The target was a T9SS type B sorting domain-containing protein from Chryseobacterium, possibly a single domain of it.

Target sequence: MRTKSGCYIGQKNFSIFNIPNAISPNADGVNDTWKISGLENYPGTEVYLYDRQGAIIYKEIIKKKPFQWDGKYDSQPVATGNYWYTIKVSDGRIYNGWLLIKNR

Starting nanobody (VHH), numbered sequentially along the chain: EVQLVESGGGLVQPGGSLRLSCAASGFTISSYVMAWFRQAPGKEREFVAESGSRGLTAYGASVVGRFTMSRDDSKNTVYLQMNSLRAEDTAVYYCAAGDKDGEGGDFDYWGQGTLVTVSS

In silico complex, binder last:
């Protein structure tokens, strides 16, 4: 009944993503970056991060490297707060959510 | 034994609405990522909607704004409300579940599907 391969008959498997909802970029080695494992298996995926005014503060088109973002814009830490994200996976999935950034 | 049973499929006119249900047994959906997929004849399986255990939601680009996924943990059931239906929504709709632990996790459990036909 269950198949771990995710392939019943020639079907493509769909990875489940763990998308963190908070980071604290303080260089202690814990939650310092926004990491989303598995996006590198979906080249062409677009990651957008917006401030509360709707301006894009970060954008990345995924290629082969694992995704992570250090919480900086133009080499400066972004302000503490909630930021809207949109992730348009190259398989057609669209994730929307909030990312809390705690810069202290 | 884990089972996912879809229901609510049928024939509907363009512009109409339909609500699909997926009843789960053998596990508790509250700890799982639940999703809807669809497959039209001759096409690859397409992602429709996802509802994660922490409230994360996602929709396929072709259905965003028209479809809404929801959960009822007390009935161990998920739903797909489909509005403004179009002919291209015609497909077999599958419910799927996956444990969210571990990198590269997959949807491990799949239902048998329910057919939705959008036709005048």
């Amino acid at each position: 009944m269950r198949t771990k391969s995710g392939c019943y008959i020639g079907q493509k498997n769909f990875s489940i993503f763990n998308i963190p909802n908070a980071i604290s970029p303080n260089a202690d080695g814990v939650n310092d970056t926004w990491k989303i494992s598995g996006l590198e298996n979906y080249p062409g995926t677009e990651v957008y991060l917006y401030d509360r005014q709707g301006a894009i503060i970060y954008k990345e088109i995924i290629k082969k490297k694992p995704f992570q973002w250090d919480g900086k814009y133009d080499s400066q830490p972004v302000a503490t707060g909630n930021y809207w994200y949109t992730i348009k996976v190259s398989d057609g999935r669209i994730y929307n959510g909030w990312l809390l950034i705690k810069n202290r | 034994e884990v089972q996912l049973v879809e229901s609510g499929g049928g024939l509907v006119q363009p512009g109409g609405s339909l609500r699909l249900s997926c009843a789960a047994s053998g596990f508790t959906i509250s700890s799982y990522v639940m999703a809807w997929f669809r497959q039209a004849p001759g096409k690859e399986r397409e992602f429709v909607a996802e509802s994660g255990s922490r409230g994360l939601t996602a929709y396929g680009a072709s259905v965003v704004g028209r479809f809404t996924m929801s959960r009822d943990d007390s009935k161990n059931t998920v739903y797909l409300q489909m509005n403004s239906l179009r002919a291209e929504d015609t497909a077999v709709y599958y419910c799927a579940a996956g444990d969210k632990d571990g990198e590269g996790g997959d949807f491990d459990y799949w239902g048998q599907g329910t057919l939705v036909t959008v036709s005048s």

All structures described here were computed rather than measured, so every effect on binding should be read as a prediction.

The first round changed the binder's Leu56 to Val and Tyr59 to Phe in CDR2, and Phe107 to Glu in CDR3, and the modelled interaction became weaker. Neither the starting design nor the variant could be placed reliably on the target, so no contacts were available to explain the difference. The starting design remained the parent, meaning the best design so far, on which each round was built.

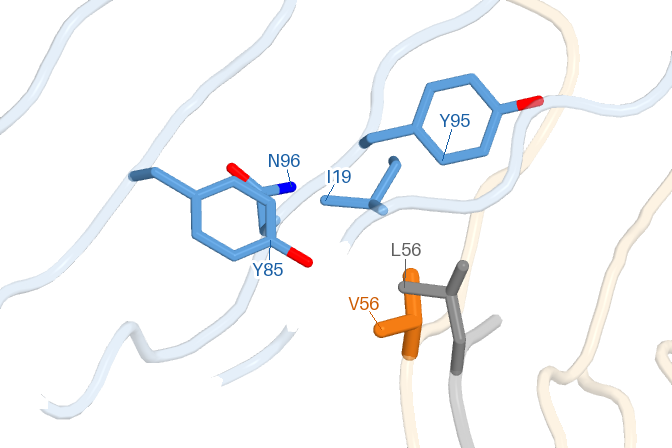
Leu56 to Val near the target's Ile19, Tyr85, Tyr95 and Asn96, with the old side chain in gray, the new one in orange and target residues in blue. Throughout, dashed lines are the polar contacts of just the one model drawn; the text follows the consensus of the predictions, so the two can differ.

The second round combined Glu50 to Asn and Ala58 to Arg in CDR2 with Gly98 to Arg and Asp108 to Glu in CDR3, and it weakened the predicted interaction. The mutations made the binder more positively charged, but its position remained uncertain, and none could be singled out as the cause.

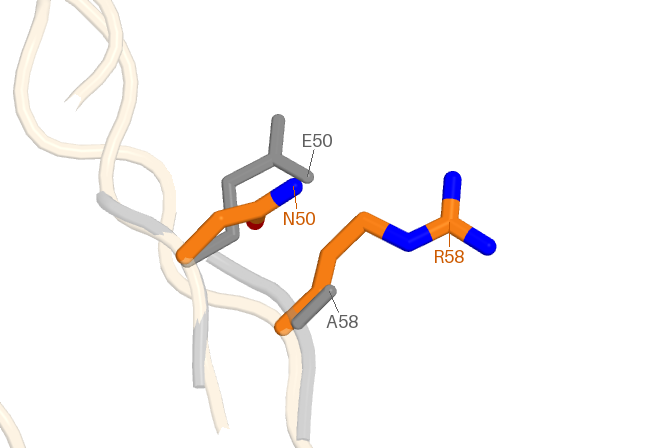
Ala58 to Arg and Glu50 to Asn, with the old binder laid onto the new pose and no target residue close enough to be drawn.

Changing Glu50 to Pro alone also gave a weaker modelled interaction. Proline lacks a backbone amide hydrogen and restricts the chain, which may have suited this CDR2 position poorly, although there was still no dependable pose in which to check. The parent was retained.

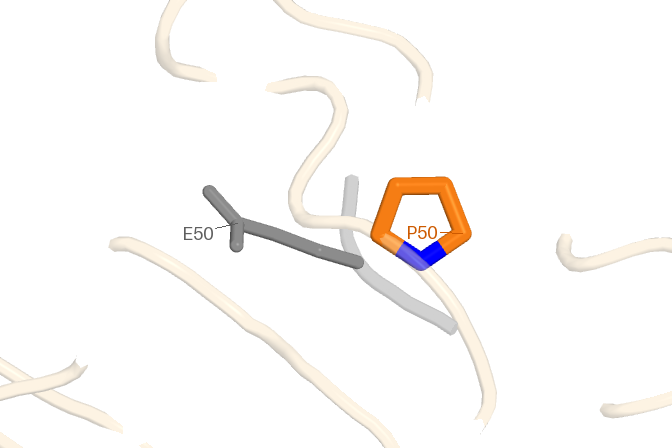
Glu50 to Pro, with the old binder laid onto the new pose and no target residue near enough to show.

In the fourth round, Ala58 to Gly in CDR2 made the modelled interaction much stronger. The binder now adopted a defined position, with Gly58 only grazing the target's strand residues Ile94 and Tyr95. Its neighbours made the firmer contacts: Thr57 and Tyr59 formed backbone-to-backbone hydrogen bonds with the target's Asn96 and Ile94, respectively, as paired β-strands do. Removing the methyl group probably let the two backbones approach more closely or align better. This variant became the parent.

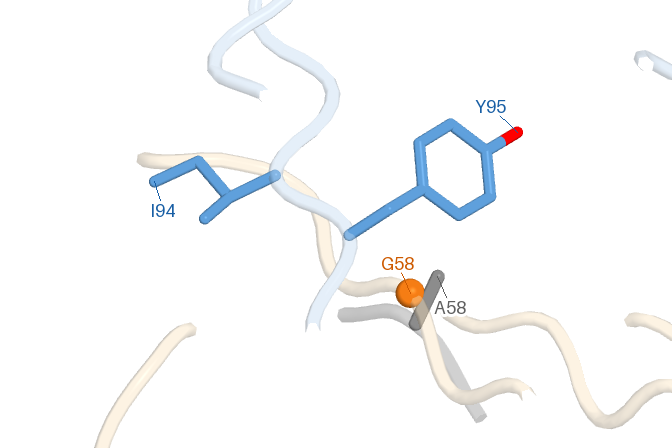
Ala58 to Gly beside the target's Ile94 and Tyr95.

The fifth round introduced Leu56 to Ile and Tyr59 to Gln in CDR2, with Asp106 to Ser and Tyr109 to Leu in CDR3, and the predicted interaction weakened. Leu56 had rested against the target's Ile19, Tyr85 and Tyr95, whereas isoleucine, which branches nearer the backbone, kept only Ile19. Gln59 preserved the backbone bond to Ile94, Ser106 remained as marginal as the aspartate, and Leu109 merely brushed the target's Met1.

Elsewhere in CDR3, Glu103 gained packing on the target's Ser37, but Asp99 lost its packing on Ile16 and Gly102 its backbone hydrogen bond to Asn18. Either the reduced hydrophobic contact or the altered loop could have contributed, and the mutations were dropped.

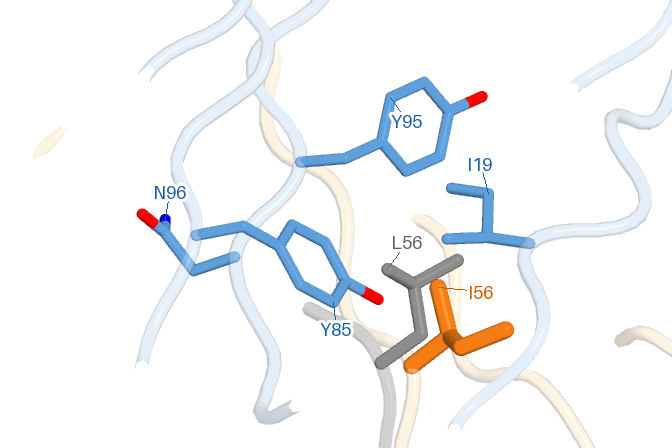
Leu56 to Ile among the target's Ile19, Tyr85, Tyr95 and Asn96.

With Tyr59 to Met, Phe107 to Gln and Tyr109 to Lys together, the modelled interaction became far weaker, and the binder no longer had a reliable placement. In the parent, Tyr59 had bonded through its backbone, Tyr109 had made no consistent contact, and Phe107 had packed against the target's Ile16. Replacing that hydrophobic ring with a polar amide was a plausible cause, but three aromatic residues had been removed at once.

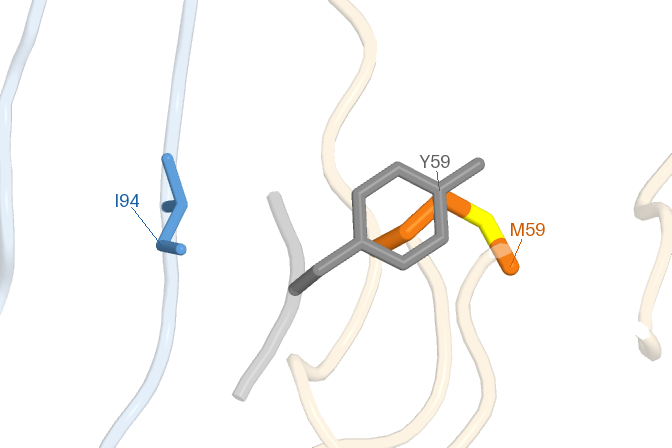
Tyr59 to Met next to the target's Ile94.

The seventh round, Gly105 to Asp in CDR3, left the predicted interaction weaker than the parent's. The backbone hydrogen bond from this position to the target's Ile16 survived, but the contacts of Asp99 with Ile16 and Gly102 with Asn18 disappeared. A charged side chain in place of a flexible glycine may have reshaped this already acidic loop, so the glycine was kept.

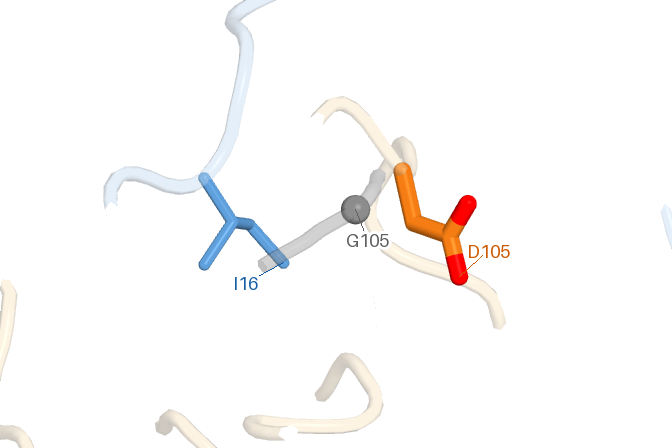
Gly105 to Asp beside the target's Ile16.

The next round changed Tyr59 to His, Asp99 to Ile and Gly102 to Pro, and the modelled interaction weakened. His59 and Pro102 retained their backbone bonds to the target's Ile94 and Asn18, while Ile99, despite being hydrophobic, made less contact with Ile16 than the aspartate had. The binder's Lys100 settled against Ile16 and Asn18, and Glu103 gained a hydrogen bond to Ser37, but Arg54 lost its hydrogen bond to Asn18. These mixed changes gave no clear explanation, and the parent stood.

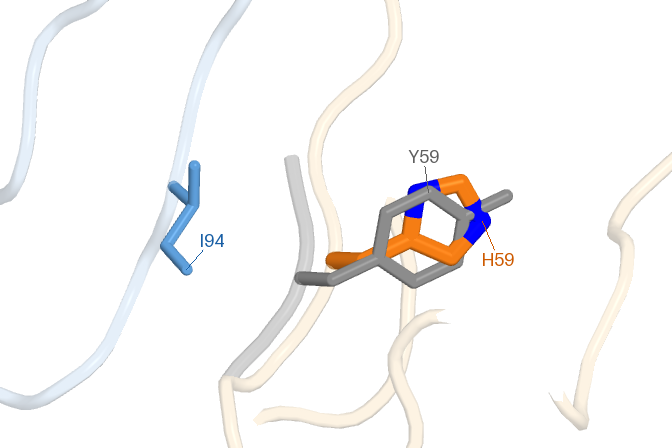
Tyr59 to His next to the target's Ile94.

Arg54 to Ser, Gly58 to Ala and Gly104 to Thr, made together in the ninth round, produced a weaker predicted interaction. Arg54 in CDR2 had hydrogen-bonded to the target's Asn18, whereas the short serine made no lasting contact. Ala58 packed on Tyr95, and the light contacts at position 104 shifted from Ile16 and Asn18 to Ile16, Ser37 and Gly38.

The binder's Glu50 gained a salt bridge with the target's Arg93, but Thr57 lost its backbone bond to Asn96, Leu56 its packing on Tyr85, and Asp99 its packing on Ile16. The pattern suggested that CDR2 had shifted along the target's surface, though the individual effects could not be separated. None of the mutations was kept.

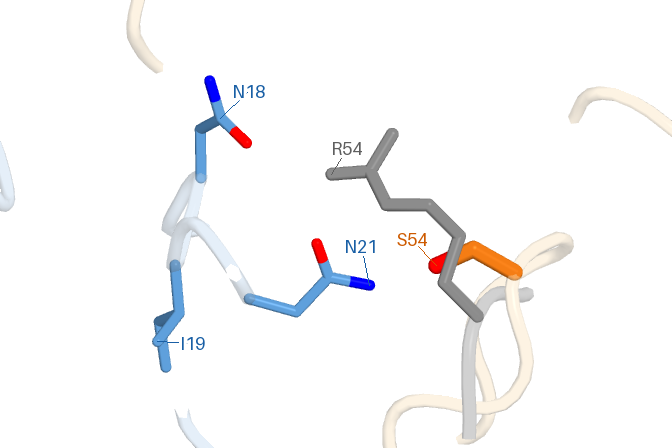
Arg54 to Ser near the target's Asn18, Ile19 and Asn21.

The tenth round brought together Leu56 to His, Thr57 to Tyr and Asp106 to Tyr, and the modelled interaction grew stronger. His56 kept the packing on the target's Ile19 and Tyr95 but gave up Tyr85. Tyr57 maintained the backbone bond to Asn96 and added packing against that residue. In CDR3, Asp106 had only skimmed Phe14 and Ile16, whereas Tyr106 lay against Asn13 and Ser15.

The binder also gained a backbone hydrogen bond between Arg54 and the target's Asn21, while losing the one between Gly102 and Asn18. Broad tyrosine rings can cover small polar residues well, which may have helped, but the gain belonged to the set. All three mutations passed into the new parent.

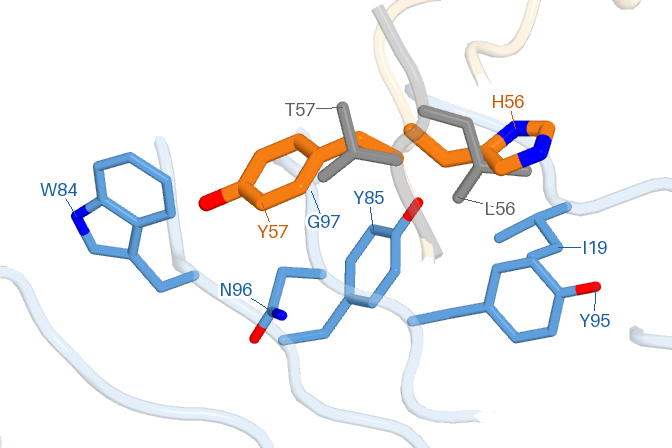
Leu56 to His and Thr57 to Tyr, with the target's Ile19, Trp84, Tyr85, Tyr95, Asn96 and Gly97.

The following round changed Val33 to Asp in CDR1, His56 to Met in CDR2, and Asp99 to Ser and Glu103 to Asn in CDR3, strengthening the predicted interaction. Asp33 packed on the target's Ile16 as valine had, and Met56 kept Tyr95 but not Ile19. Ser99 made only light contact with Ile16, against which Lys100 now packed, while position 103 exchanged a faint contact with Asn18 for one with Ser37. The backbone bond between Arg54 and Asn21 was lost.

These contacts did not readily account for the improvement. Removing two negative charges from CDR3 may have helped against a positively charged target by changing the loop's shape rather than by direct attraction, but this was untested. The four mutations were carried forward together.

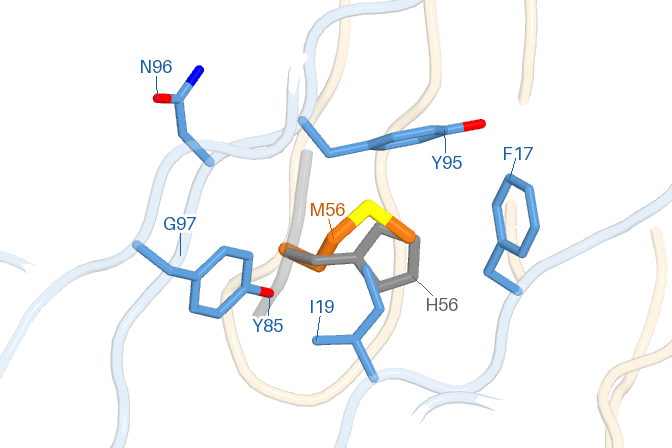
His56 to Met among the target's Phe17, Ile19, Tyr85, Tyr95, Asn96 and Gly97.

In the twelfth round, Tyr59 to Ser left the modelled interaction essentially unchanged. Serine made the same backbone bond to the target's Ile94, as glutamine and histidine had earlier, suggesting that this position contributed mainly through its main chain. With no gain, the parent kept its tyrosine.

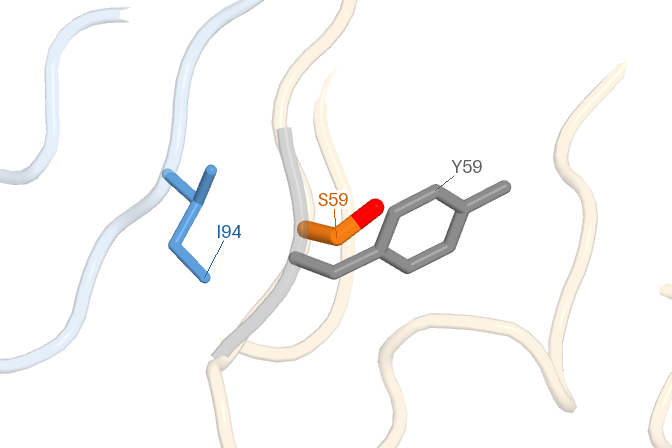
Tyr59 to Ser next to the target's Ile94.

Asp101 to Glu in CDR3 weakened the predicted interaction and was not retained. The mutation kept the charge and added one methylene group. Aspartate had lightly touched the target's Asn18 and glutamate made no consistent contact, but so small a loss did little to explain the result.

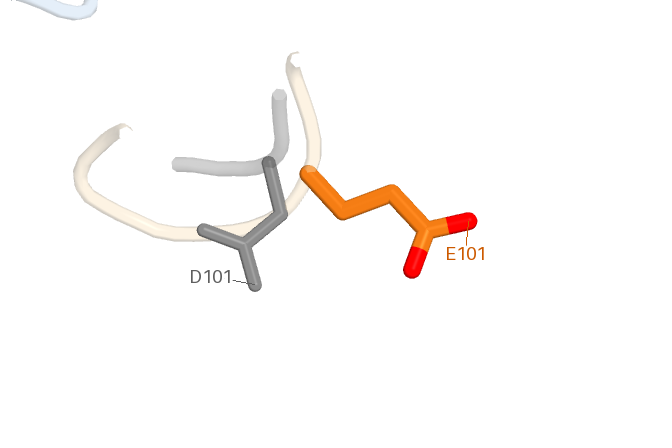
Asp101 to Glu, with no target residue close enough to be drawn.

The fourteenth round changed Gly58 to Ala alone, and the modelled interaction became weaker. Alanine packed on the target's Tyr95, which glycine had only grazed, and Phe107 gained contact with Ser15. However, Tyr57 lost its backbone bond to Asn96, and Arg54 lost both its hydrogen bond to Asn18 and its packing on Asn21. The same backbone bond had broken in the ninth round, supporting the inference that even a methyl group held CDR2 away from the target's strand. Glycine stayed.

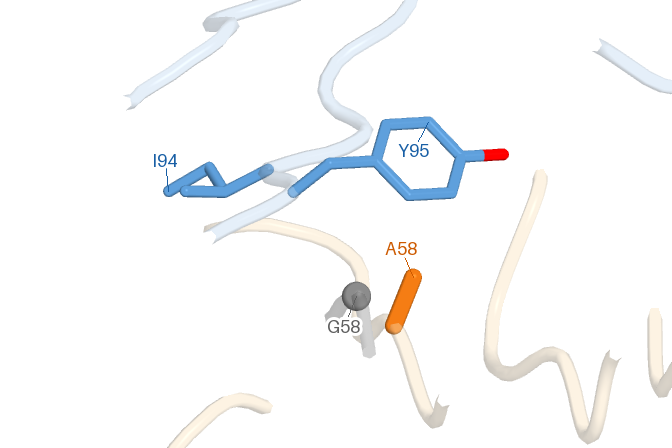
Gly58 to Ala beside the target's Ile94 and Tyr95.

Changing Tyr106 to Leu reduced the predicted strength of the interaction. In this parent the tyrosine packed on the target's Ser5, Asn13 and Ser15, whereas leucine only brushed Phe14, Ser15 and Ile16. The framework residue Ala61 also lost its packing on Gly92. Like aspartate and serine before it, leucine apparently lacked the reach and flat surface to cover this polar patch, and the tyrosine was retained.

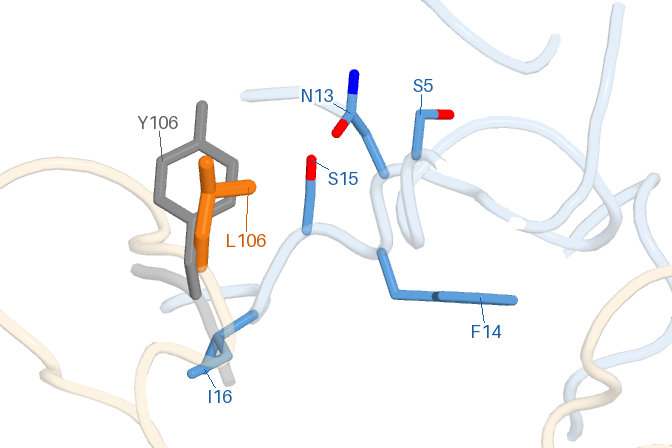
Tyr106 to Leu near the target's Ser5, Asn13, Phe14, Ser15 and Ile16.

In the sixteenth round, Gly58 to Tyr made the modelled interaction much weaker. The glycine had sat beside the target's Ile94 and Tyr95, and with tyrosine in its place the binder could not be positioned reliably. This was consistent with a site too tight for a side chain, where a ring would be more disruptive than a methyl group.

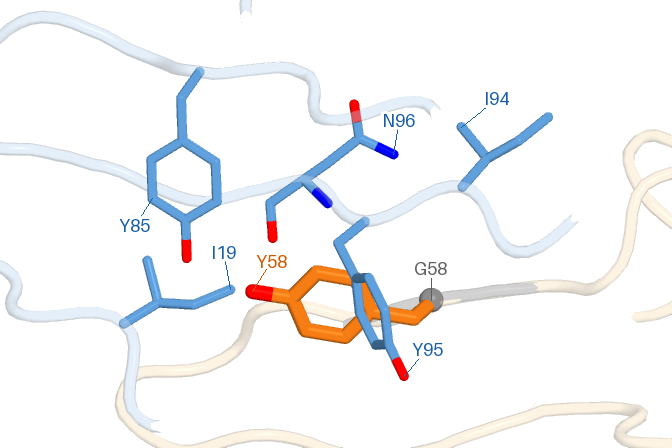
Gly58 to Tyr, laid onto the parent's pose, with the target's Ile19, Tyr85, Ile94, Tyr95 and Asn96.

The best design overall was that of the eleventh round, which differed from the start by Val33 to Asp, Leu56 to Met, Thr57 to Tyr, Ala58 to Gly, Asp99 to Ser, Glu103 to Asn and Asp106 to Tyr. Its predicted interaction was far stronger than the starting design's, although confidence in the modelled interface was only moderate.

Its sequence was: EVQLVESGGGLVQPGGSLRLSCAASGFTISSYDMAWFRQAPGKEREFVAESGSRGMYGYGASVVGRFTMSRDDSKNTVYLQMNSLRAEDTAVYYCAAGSKDGNGGYFDYWGQGTLVTVSS

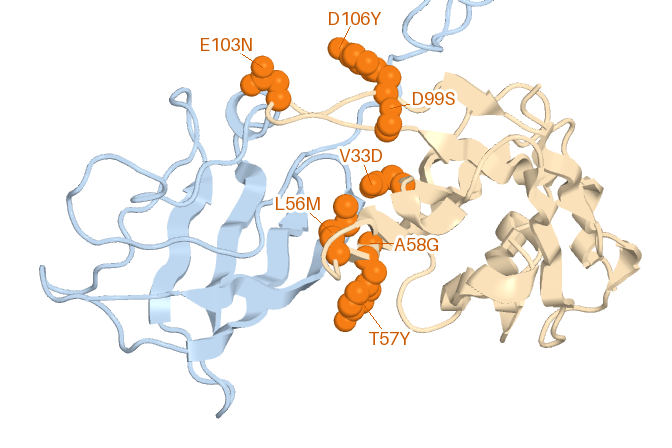
The whole final complex, with the target in pale blue, the binder in pale orange and the side chains that differ from the start as orange spheres.

The predictions favored a binder that paired its backbone with two stretches of the target. Along the target's strand from Gly92 to Asn96, the binder's Tyr57, Tyr59 and Ala61 supplied the backbone bonds. Glycine was preferred at position 58, whereas position 59 accepted either tyrosine or serine. The target's Tyr95 was covered by Phe47, Met56 and Glu50, the last also hydrogen-bonding to it, and the long, polar Arg54 reached the target's Asn18 and Asn21.

Along the target's loop from Asn13 to Asn18, the binder's Gly105 and Phe107 made the backbone bonds. Phe107 and the framework residues Phe37, Arg45 and Trp110 gathered around the target's Phe14, while Asp33, Lys100 and Phe107 met Ile16, although most of these side chains were never tested individually. Single mutations supported a flexible glycine at 105, a broad tyrosine ring at 106 and the shorter acidic residue at 101. The models argued against proline at 50, less directly against a polar residue at 107, and most clearly against a side chain at 58, where extra local packing came at the expense of the surrounding hydrogen bonds.